Q: The target is a DUF951 domain-containing protein from Mycoplasma: MISPQDYQLGTIITLKKPHPSKTIEWEVVRLGLDIKLKSTTVENTYIIMERPSFHKRVKLIIKK

The starting nanobody is: QVQLQESGGGLVQAGGSLRLSCAASGSISSIRSMGWYRQAPGKEREFVAGIYSGGITDYADSVKGRFTISRDNDTVYLQMNSLKPEDTAVYYCAAAAKDEANPGGVIDYWGQGTQVTVSS

In silico complex, binder last:
């Protein structure tokens, strides 16, 4: 499980999938109590999650 | 709007303890999580601890086992034990509130900070 030191603004990650659908590369664009993620491939696509949920859901850090 | 006010900072000897408090006021019904950041001179602001939905907590690795976050309604606390000189920083209260105008959105609020100084 990742910790707060493992990511910063601009970090690129993938998330664990509920099913094999599409590319899930996400850029960290806001670091608060919640983490805001922007899709690197799908225009104007964002998700927000609480830090504990984010730590559970990250599969890979592609770019730190 | 939400206002956050920290208290409890001060000067303490290494190995000592402090308890920070942060009271939220204003549009407090929208707050869903609260926490603490800190900023040492010449460094970037860093996450310290958060308390989230269902009472779930998270901590920076550098404070795990020494700091405890807790919350009572609109007041969040940070119990800081076994303090080290490297814990010296301005500590900022943070809150995440639902953005009622934008479903799924979150608004971040920050306090003005309270100084914690740990002498050796």

A: All structures here, and every gain, loss or lack of change, are computed estimates rather than measurements.

Q: Numbering sequentially along each chain, what happens if the binder's arginine 32 goes to methionine in CDR1 and aspartate 58 to serine in CDR2?

A: The pair is predicted to be neutral, so the starting design remains the parent sequence. Arg32 forms a salt bridge with target Asp34, which uncharged methionine only grazes. Ser58 rests against target Pro52, where Asp58 makes only light contact, and binder Ser53 gains a backbone hydrogen bond to target Glu50. These changes may offset one another.

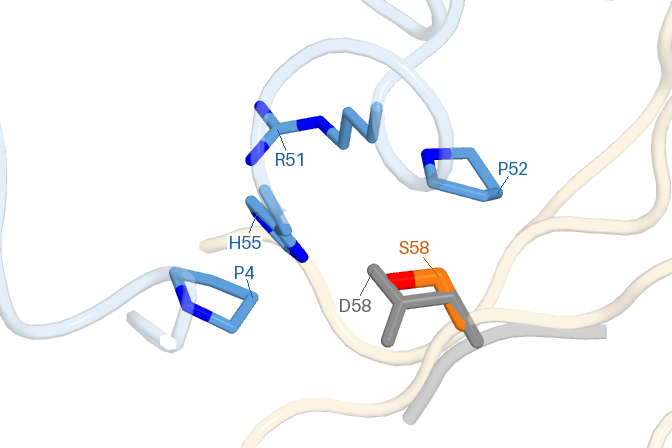
Aspartate 58 to serine, with the old side chain in gray, the new in orange, and target Pro4, Arg51, Pro52 and His55 in blue. Only one of the repeated predictions is pictured each time, with dashes for its possible hydrogen bonds; only those that persist from model to model count as bonds in the text.

Q: What about glycine 35 to arginine in CDR1, with tyrosine 52 to phenylalanine in CDR2?

A: This mutant is predicted to weaken binding greatly. In the parent sequence, Gly35 skims target Leu33, while Tyr52 hydrogen-bonds to that leucine's backbone and lies against target Leu33, Glu50, Arg51 and Pro52. The mutant cannot be placed reliably. Crowding by arginine or loss of the tyrosine hydroxyl could each contribute.

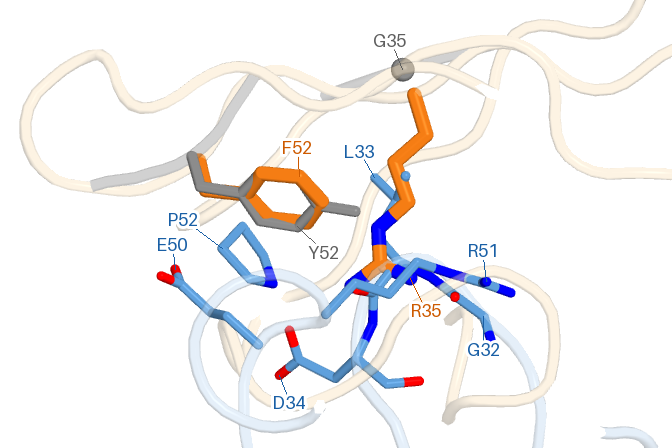
Tyrosine 52 to phenylalanine and glycine 35 to arginine, overlaid on the parent sequence's pose near target Leu33, Glu50, Arg51 and Pro52.

Q: And isoleucine 56 to leucine in CDR2?

A: It is expected to make little difference and is not kept. Either hydrophobic side chain sits against target Pro52. Binder Ser53 again gains a backbone hydrogen bond to target Glu50, without evident benefit.

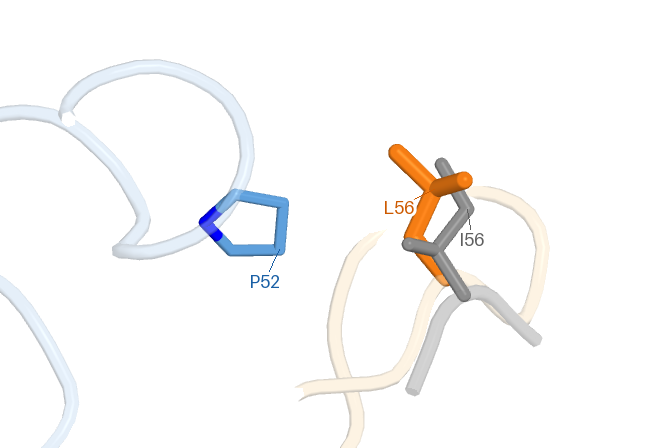
Isoleucine 56 to leucine beside target Pro52.

Q: How does glycine 50 to leucine, also in CDR2, fare?

A: By the model, this mutant is far less likely to bind. Gly50 lightly touches target Leu33, and with leucine no dependable arrangement emerges. There is probably too little room for a bulky side chain.

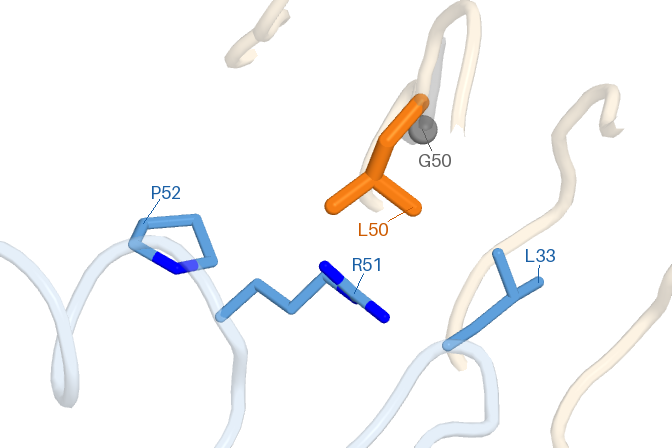
Glycine 50 to leucine near target Leu33, Arg51 and Pro52.

Q: What does glycine 35 to alanine do?

A: It is predicted to destabilize the complex. The mutant's placement is uncertain, but Gly35 borders target Leu33, and even a methyl group may be too much there. That would also fit the earlier mutant with arginine at this position.

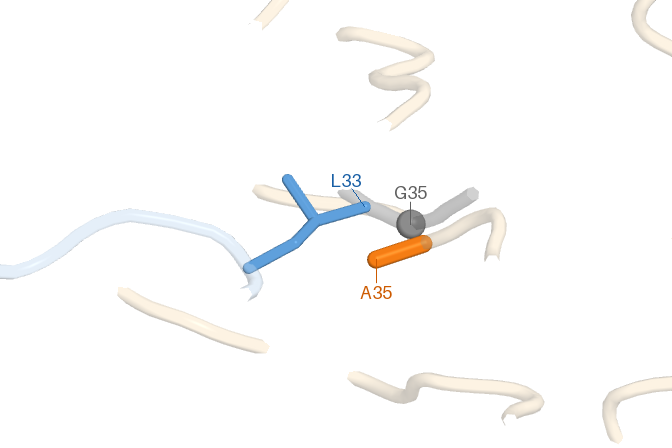
Glycine 35 to alanine beside target Leu33.

Q: And next door, methionine 34 to isoleucine?

A: That is expected to hurt. Met34 hardly meets target Leu33, and the mutant has no trustworthy pose, so contacts do not explain the loss. This position usually faces a nanobody's core, where a branched side chain might disturb packing.

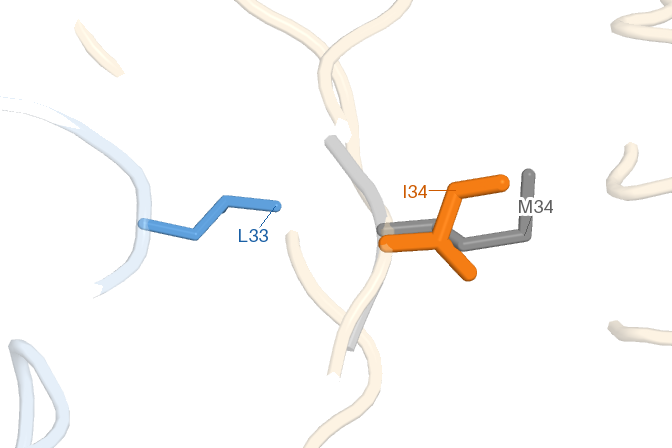
Methionine 34 to isoleucine near target Leu33.

Q: Suppose glycine 35 to alanine comes with glycine 104 to serine in CDR3?

A: The combination is predicted to be deleterious. Gly35 and Gly104 brush target Leu33 and Ile48 respectively, and the new contacts are unresolved. Ala35 is unfavorable alone, so this says little about Ser104.

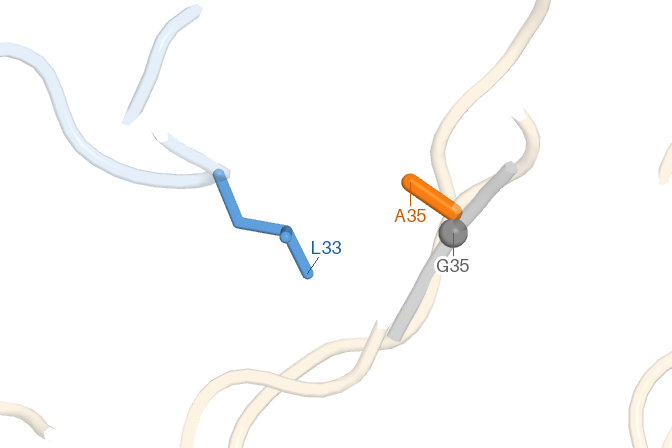
Glycine 35 to alanine in the double mutant, with target Leu33.

Q: What about tyrosine 52 to lysine?

A: This substitution is predicted to destabilize the complex severely. The ring's broad contact with target Leu33, Glu50, Arg51 and Pro52 gives way to no clear binding mode. Although Glu50 is acidic, a positive charge probably sits poorly beside the leucine, proline and arginine.

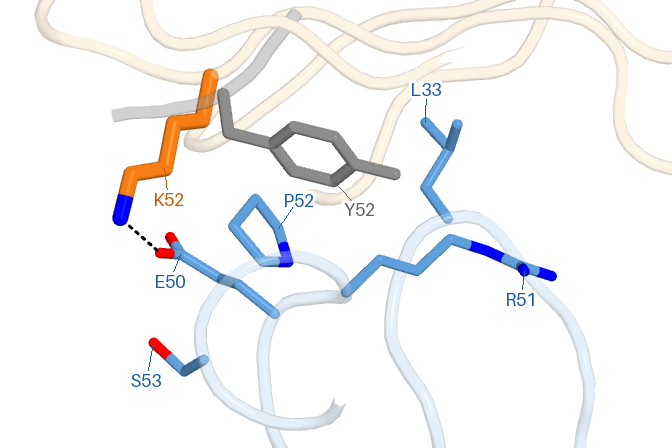
Tyrosine 52 to lysine among target Leu33, Glu50, Arg51, Pro52 and Ser53.

Q: And alanine 95 to arginine in CDR3?

A: Binding is predicted to weaken. Ala95 has only a glancing contact with target Leu33, and the mutant's position is unclear. A long, charged side chain may not fit at the base of this loop.

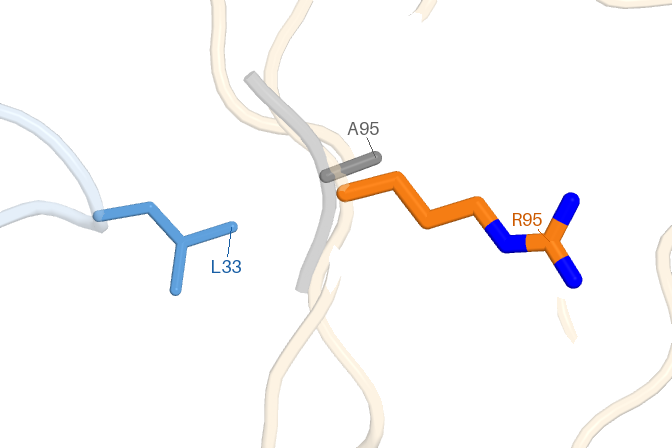
Alanine 95 to arginine near target Leu33.

Q: How about serine 33 to valine in CDR1, plus glycine 104 to arginine?

A: Together they are expected to hurt. Ser33 lies at the edge of contact with target Leu33, Asp34 and Glu50, as Gly104 does with target Ile48. With no reliable pose and neither substitution seen alone, losing a hydroxyl cannot be separated from adding bulk and charge.

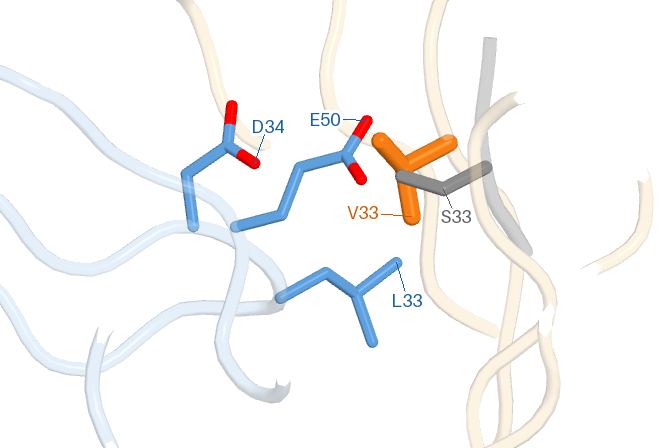
Serine 33 to valine near target Leu33, Asp34 and Glu50.

Q: What follows from alanine 96 to proline in CDR3?

A: The model makes this mutant less likely to bind. Ala96 nestles against target Leu33, whereas the proline version has no well-defined placement. Proline restricts the backbone and removes its amide hydrogen, which may distort this contact.

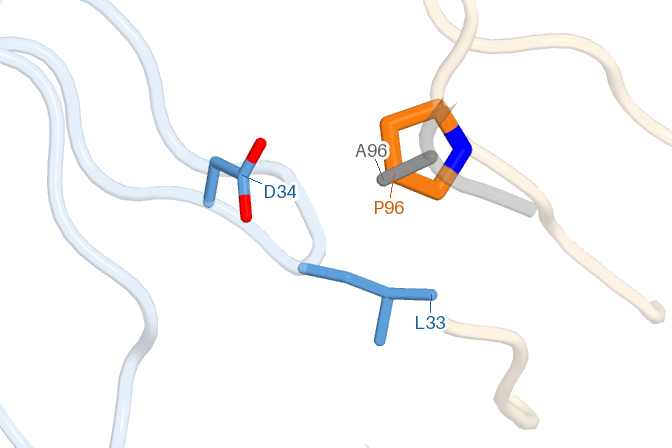
Alanine 96 to proline beside target Leu33 and Asp34.

Q: And arginine 32 to phenylalanine?

A: It is predicted to be deleterious. Phenylalanine cannot form the salt bridge to target Asp34, and no convincing pose appears. The methionine mutant loses that bridge without a net cost, so the rigid ring may be the problem, though that mutant also carries Ser58.

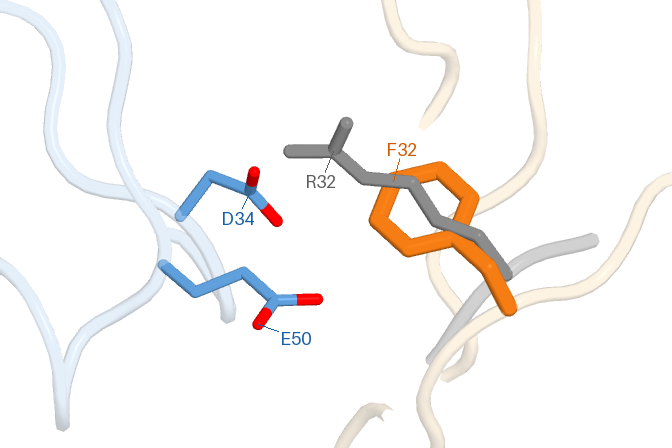
Arginine 32 to phenylalanine near target Asp34 and Glu50.

Q: What about isoleucine 107 to leucine in CDR3?

A: This is expected to help, and the mutant becomes the parent sequence. Neither side chain contacts the target consistently. Binder Asp61, in the framework, gains a hydrogen bond to target Gln5, but nothing at position 107 directly explains the benefit.

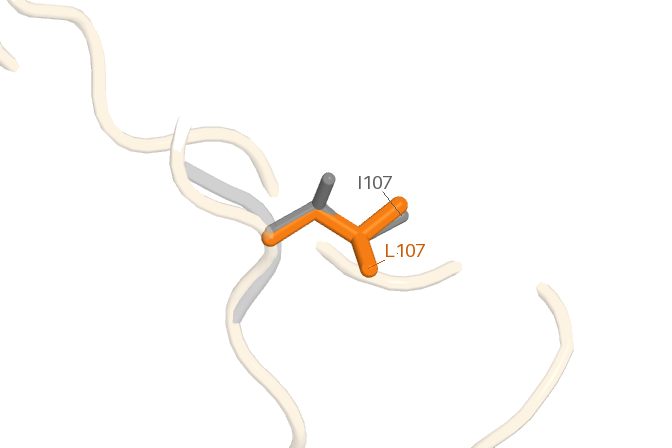
Isoleucine 107 to leucine, with no target residue close enough to draw.

Q: And aspartate 58 to glutamate?

A: It is predicted to strengthen binding and joins Leu107 in the parent sequence. Where Asp58 only skims the target, Glu58 presses against target Arg51 and Pro52 and forms a salt bridge with Arg51. The extra methylene probably brings the charge within reach.

Binder Ser33 also settles against target Leu33, and both it and binder Ser53 gain hydrogen bonds to target Glu50. In exchange, binder Tyr37 and Tyr52 lose their hydrogen bonds to target Arg51 and Leu33 respectively, and binder Phe47 leaves target Pro4.

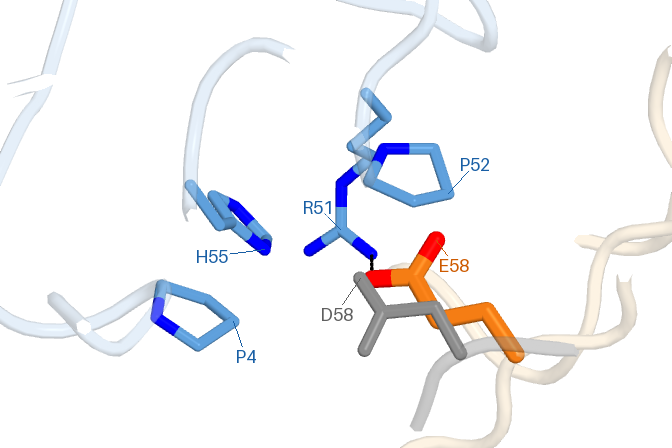
Aspartate 58 to glutamate with target Pro4, Arg51, Pro52 and His55.

Q: What of serine 29 to phenylalanine in CDR1, with glycine 55 to aspartate in CDR2?

A: The predicted effect is neutral, and neither is kept. Neither position has a lasting contact with the target before or after, which may explain the tolerance.

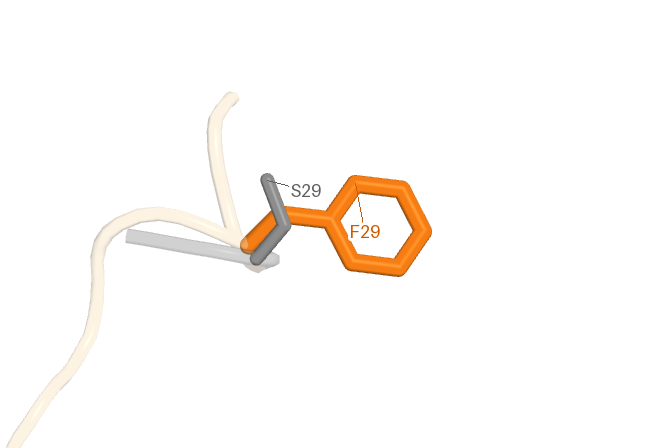
Serine 29 to phenylalanine, with no target residue in drawing range.

Q: And glycine 55 to aspartate with leucine 107 back to isoleucine?

A: This pair is predicted to destabilize the complex, so Leu107 stays. In the parent sequence it now grazes target Arg30, while neither new residue holds a target contact. Binder Ser33 loses its hydrogen bond to target Glu50, and binder Glu58 its packing against target Pro52. Leucine's earlier benefit points toward the reversal, although Asp55 is never seen alone.

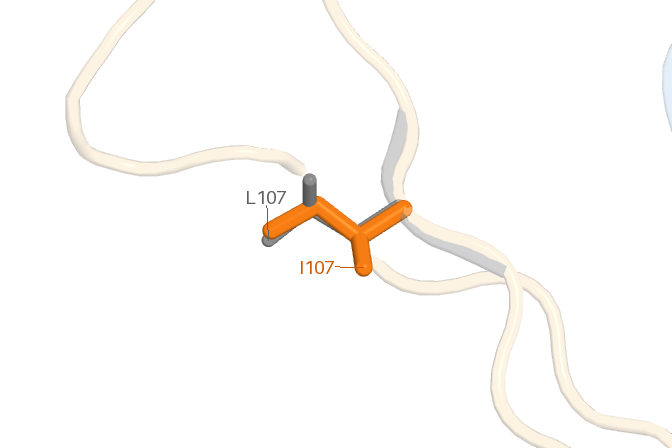
Leucine 107 to isoleucine, with no target residue near enough to show.

Q: How does tyrosine 52 to leucine compare?

A: It is predicted to be neutral, and Tyr52 stays. Leucine keeps the contacts with target Leu33 and Pro52 but not Glu50 and Arg51. Binder Ser33 loses its hold on target Leu33 and Glu50, while binder Arg32 gains salt bridges to target Asp34 and Glu50. Hydrophobic contact, perhaps aided by those bridges, seems able to stand in for the ring.

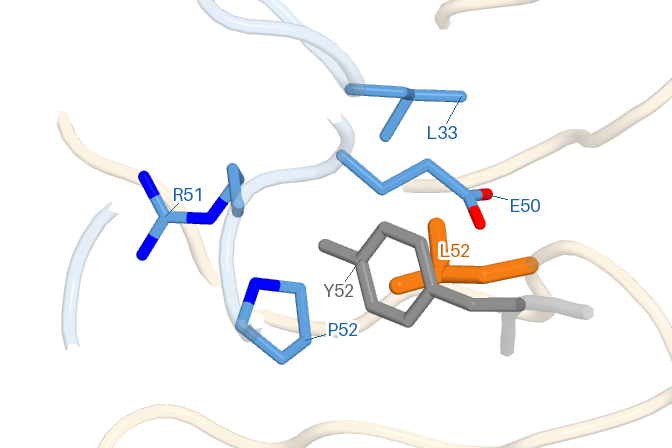
Tyrosine 52 to leucine among target Leu33, Glu50, Arg51 and Pro52.

Q: What about arginine 32 to lysine, with glycine 105 to asparagine in CDR3?

A: The pair is predicted to be beneficial, and both enter the parent sequence. Arg32 by this stage has no persistent target contact, whereas Lys32 forms salt bridges with target Asp34 and Glu50. Asn105 lightly touches target Lys36 and Ile48, unlike glycine. Pairing with the acidic patch is a plausible reason, but neither substitution is isolated.

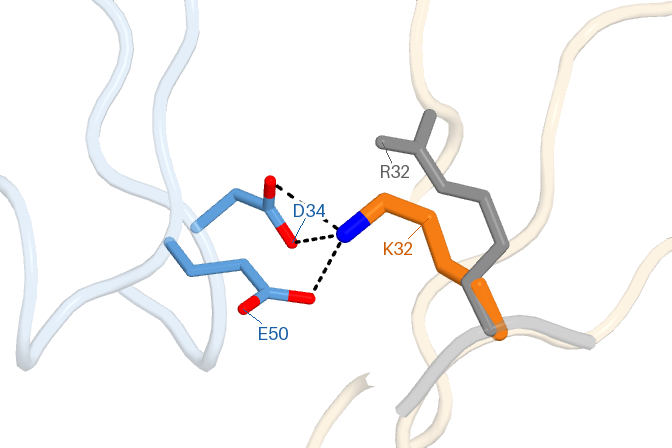
Arginine 32 to lysine beside target Asp34 and Glu50.

Q: And tyrosine 52 to serine?

A: That is predicted to weaken binding and is dropped. Of tyrosine's target partners, serine keeps only Pro52. The salt bridges from binder Lys32 to target Glu50 and from binder Glu58 to target Arg51 disappear, as does binder Ala96's packing against target Leu33. Contacts regained by binder Tyr37, Phe47 and Ile56 do not compensate. Serine is probably too small and polar for this site.

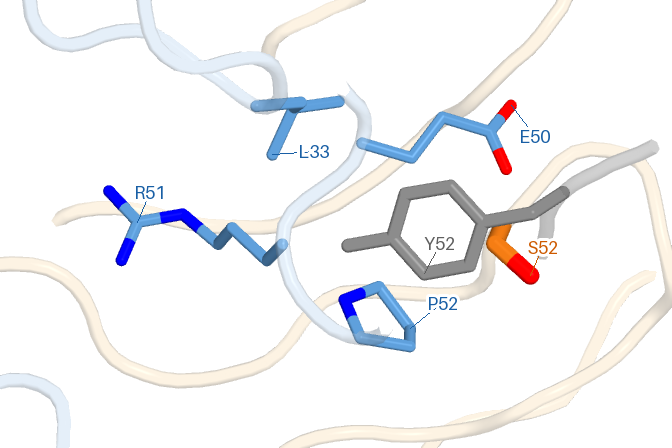
Tyrosine 52 to serine among target Leu33, Glu50, Arg51 and Pro52.

Q: Which design comes out best overall?

A: The one with Lys32, Glu58, Asn105 and Leu107. By the model it is far more likely to bind than the start, with moderate confidence in its interface.

Its sequence is: QVQLQESGGGLVQAGGSLRLSCAASGSISSIKSMGWYRQAPGKEREFVAGIYSGGITEYADSVKGRFTISRDNDTVYLQMNSLKPEDTAVYYCAAAAKDEANPGNVLDYWGQGTQVTVSS

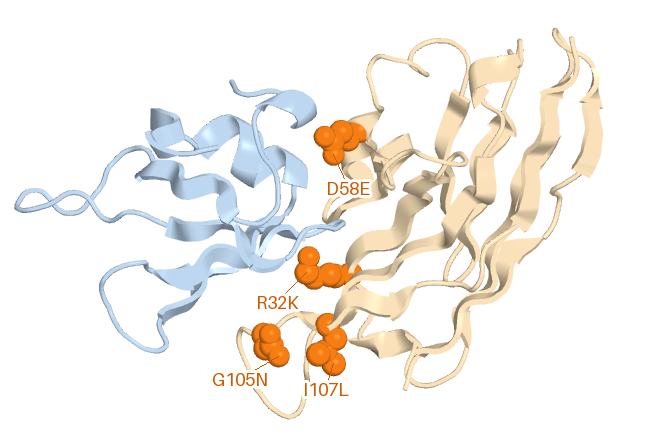
The whole final complex, with the target pale blue, the binder pale orange and the substituted side chains as orange spheres.

Q: What does this target want from a binder?

A: The predictions favor a close fit around target Leu33, supplied by the binder's small Ser33, Ala94 and Ala96 and a sizeable, largely hydrophobic residue at 52, either tyrosine or leucine. From the framework, Tyr37 hydrogen-bonds to the backbone of target Gly32, and Phe47 lies against target Arg51.

Around that center, they favor complementary charges with suitable reach: binder Lys32 for target Asp34 and Glu50, Glu58 for target Arg51, and Asp108 for target Arg30. Binder Ser33 and Ser53 offer hydrogen bonds to target Glu50, and binder Val106 covers target Asp34 and Ile48 while its backbone bonds to target Arg30. Leucine is preferred to isoleucine at binder position 107, for unclear reasons.

In the binder, the predictions disfavor enlarging Gly35 or Gly50, putting lysine or serine at 52, and introducing Phe32, Ile34, Arg95 or Pro96.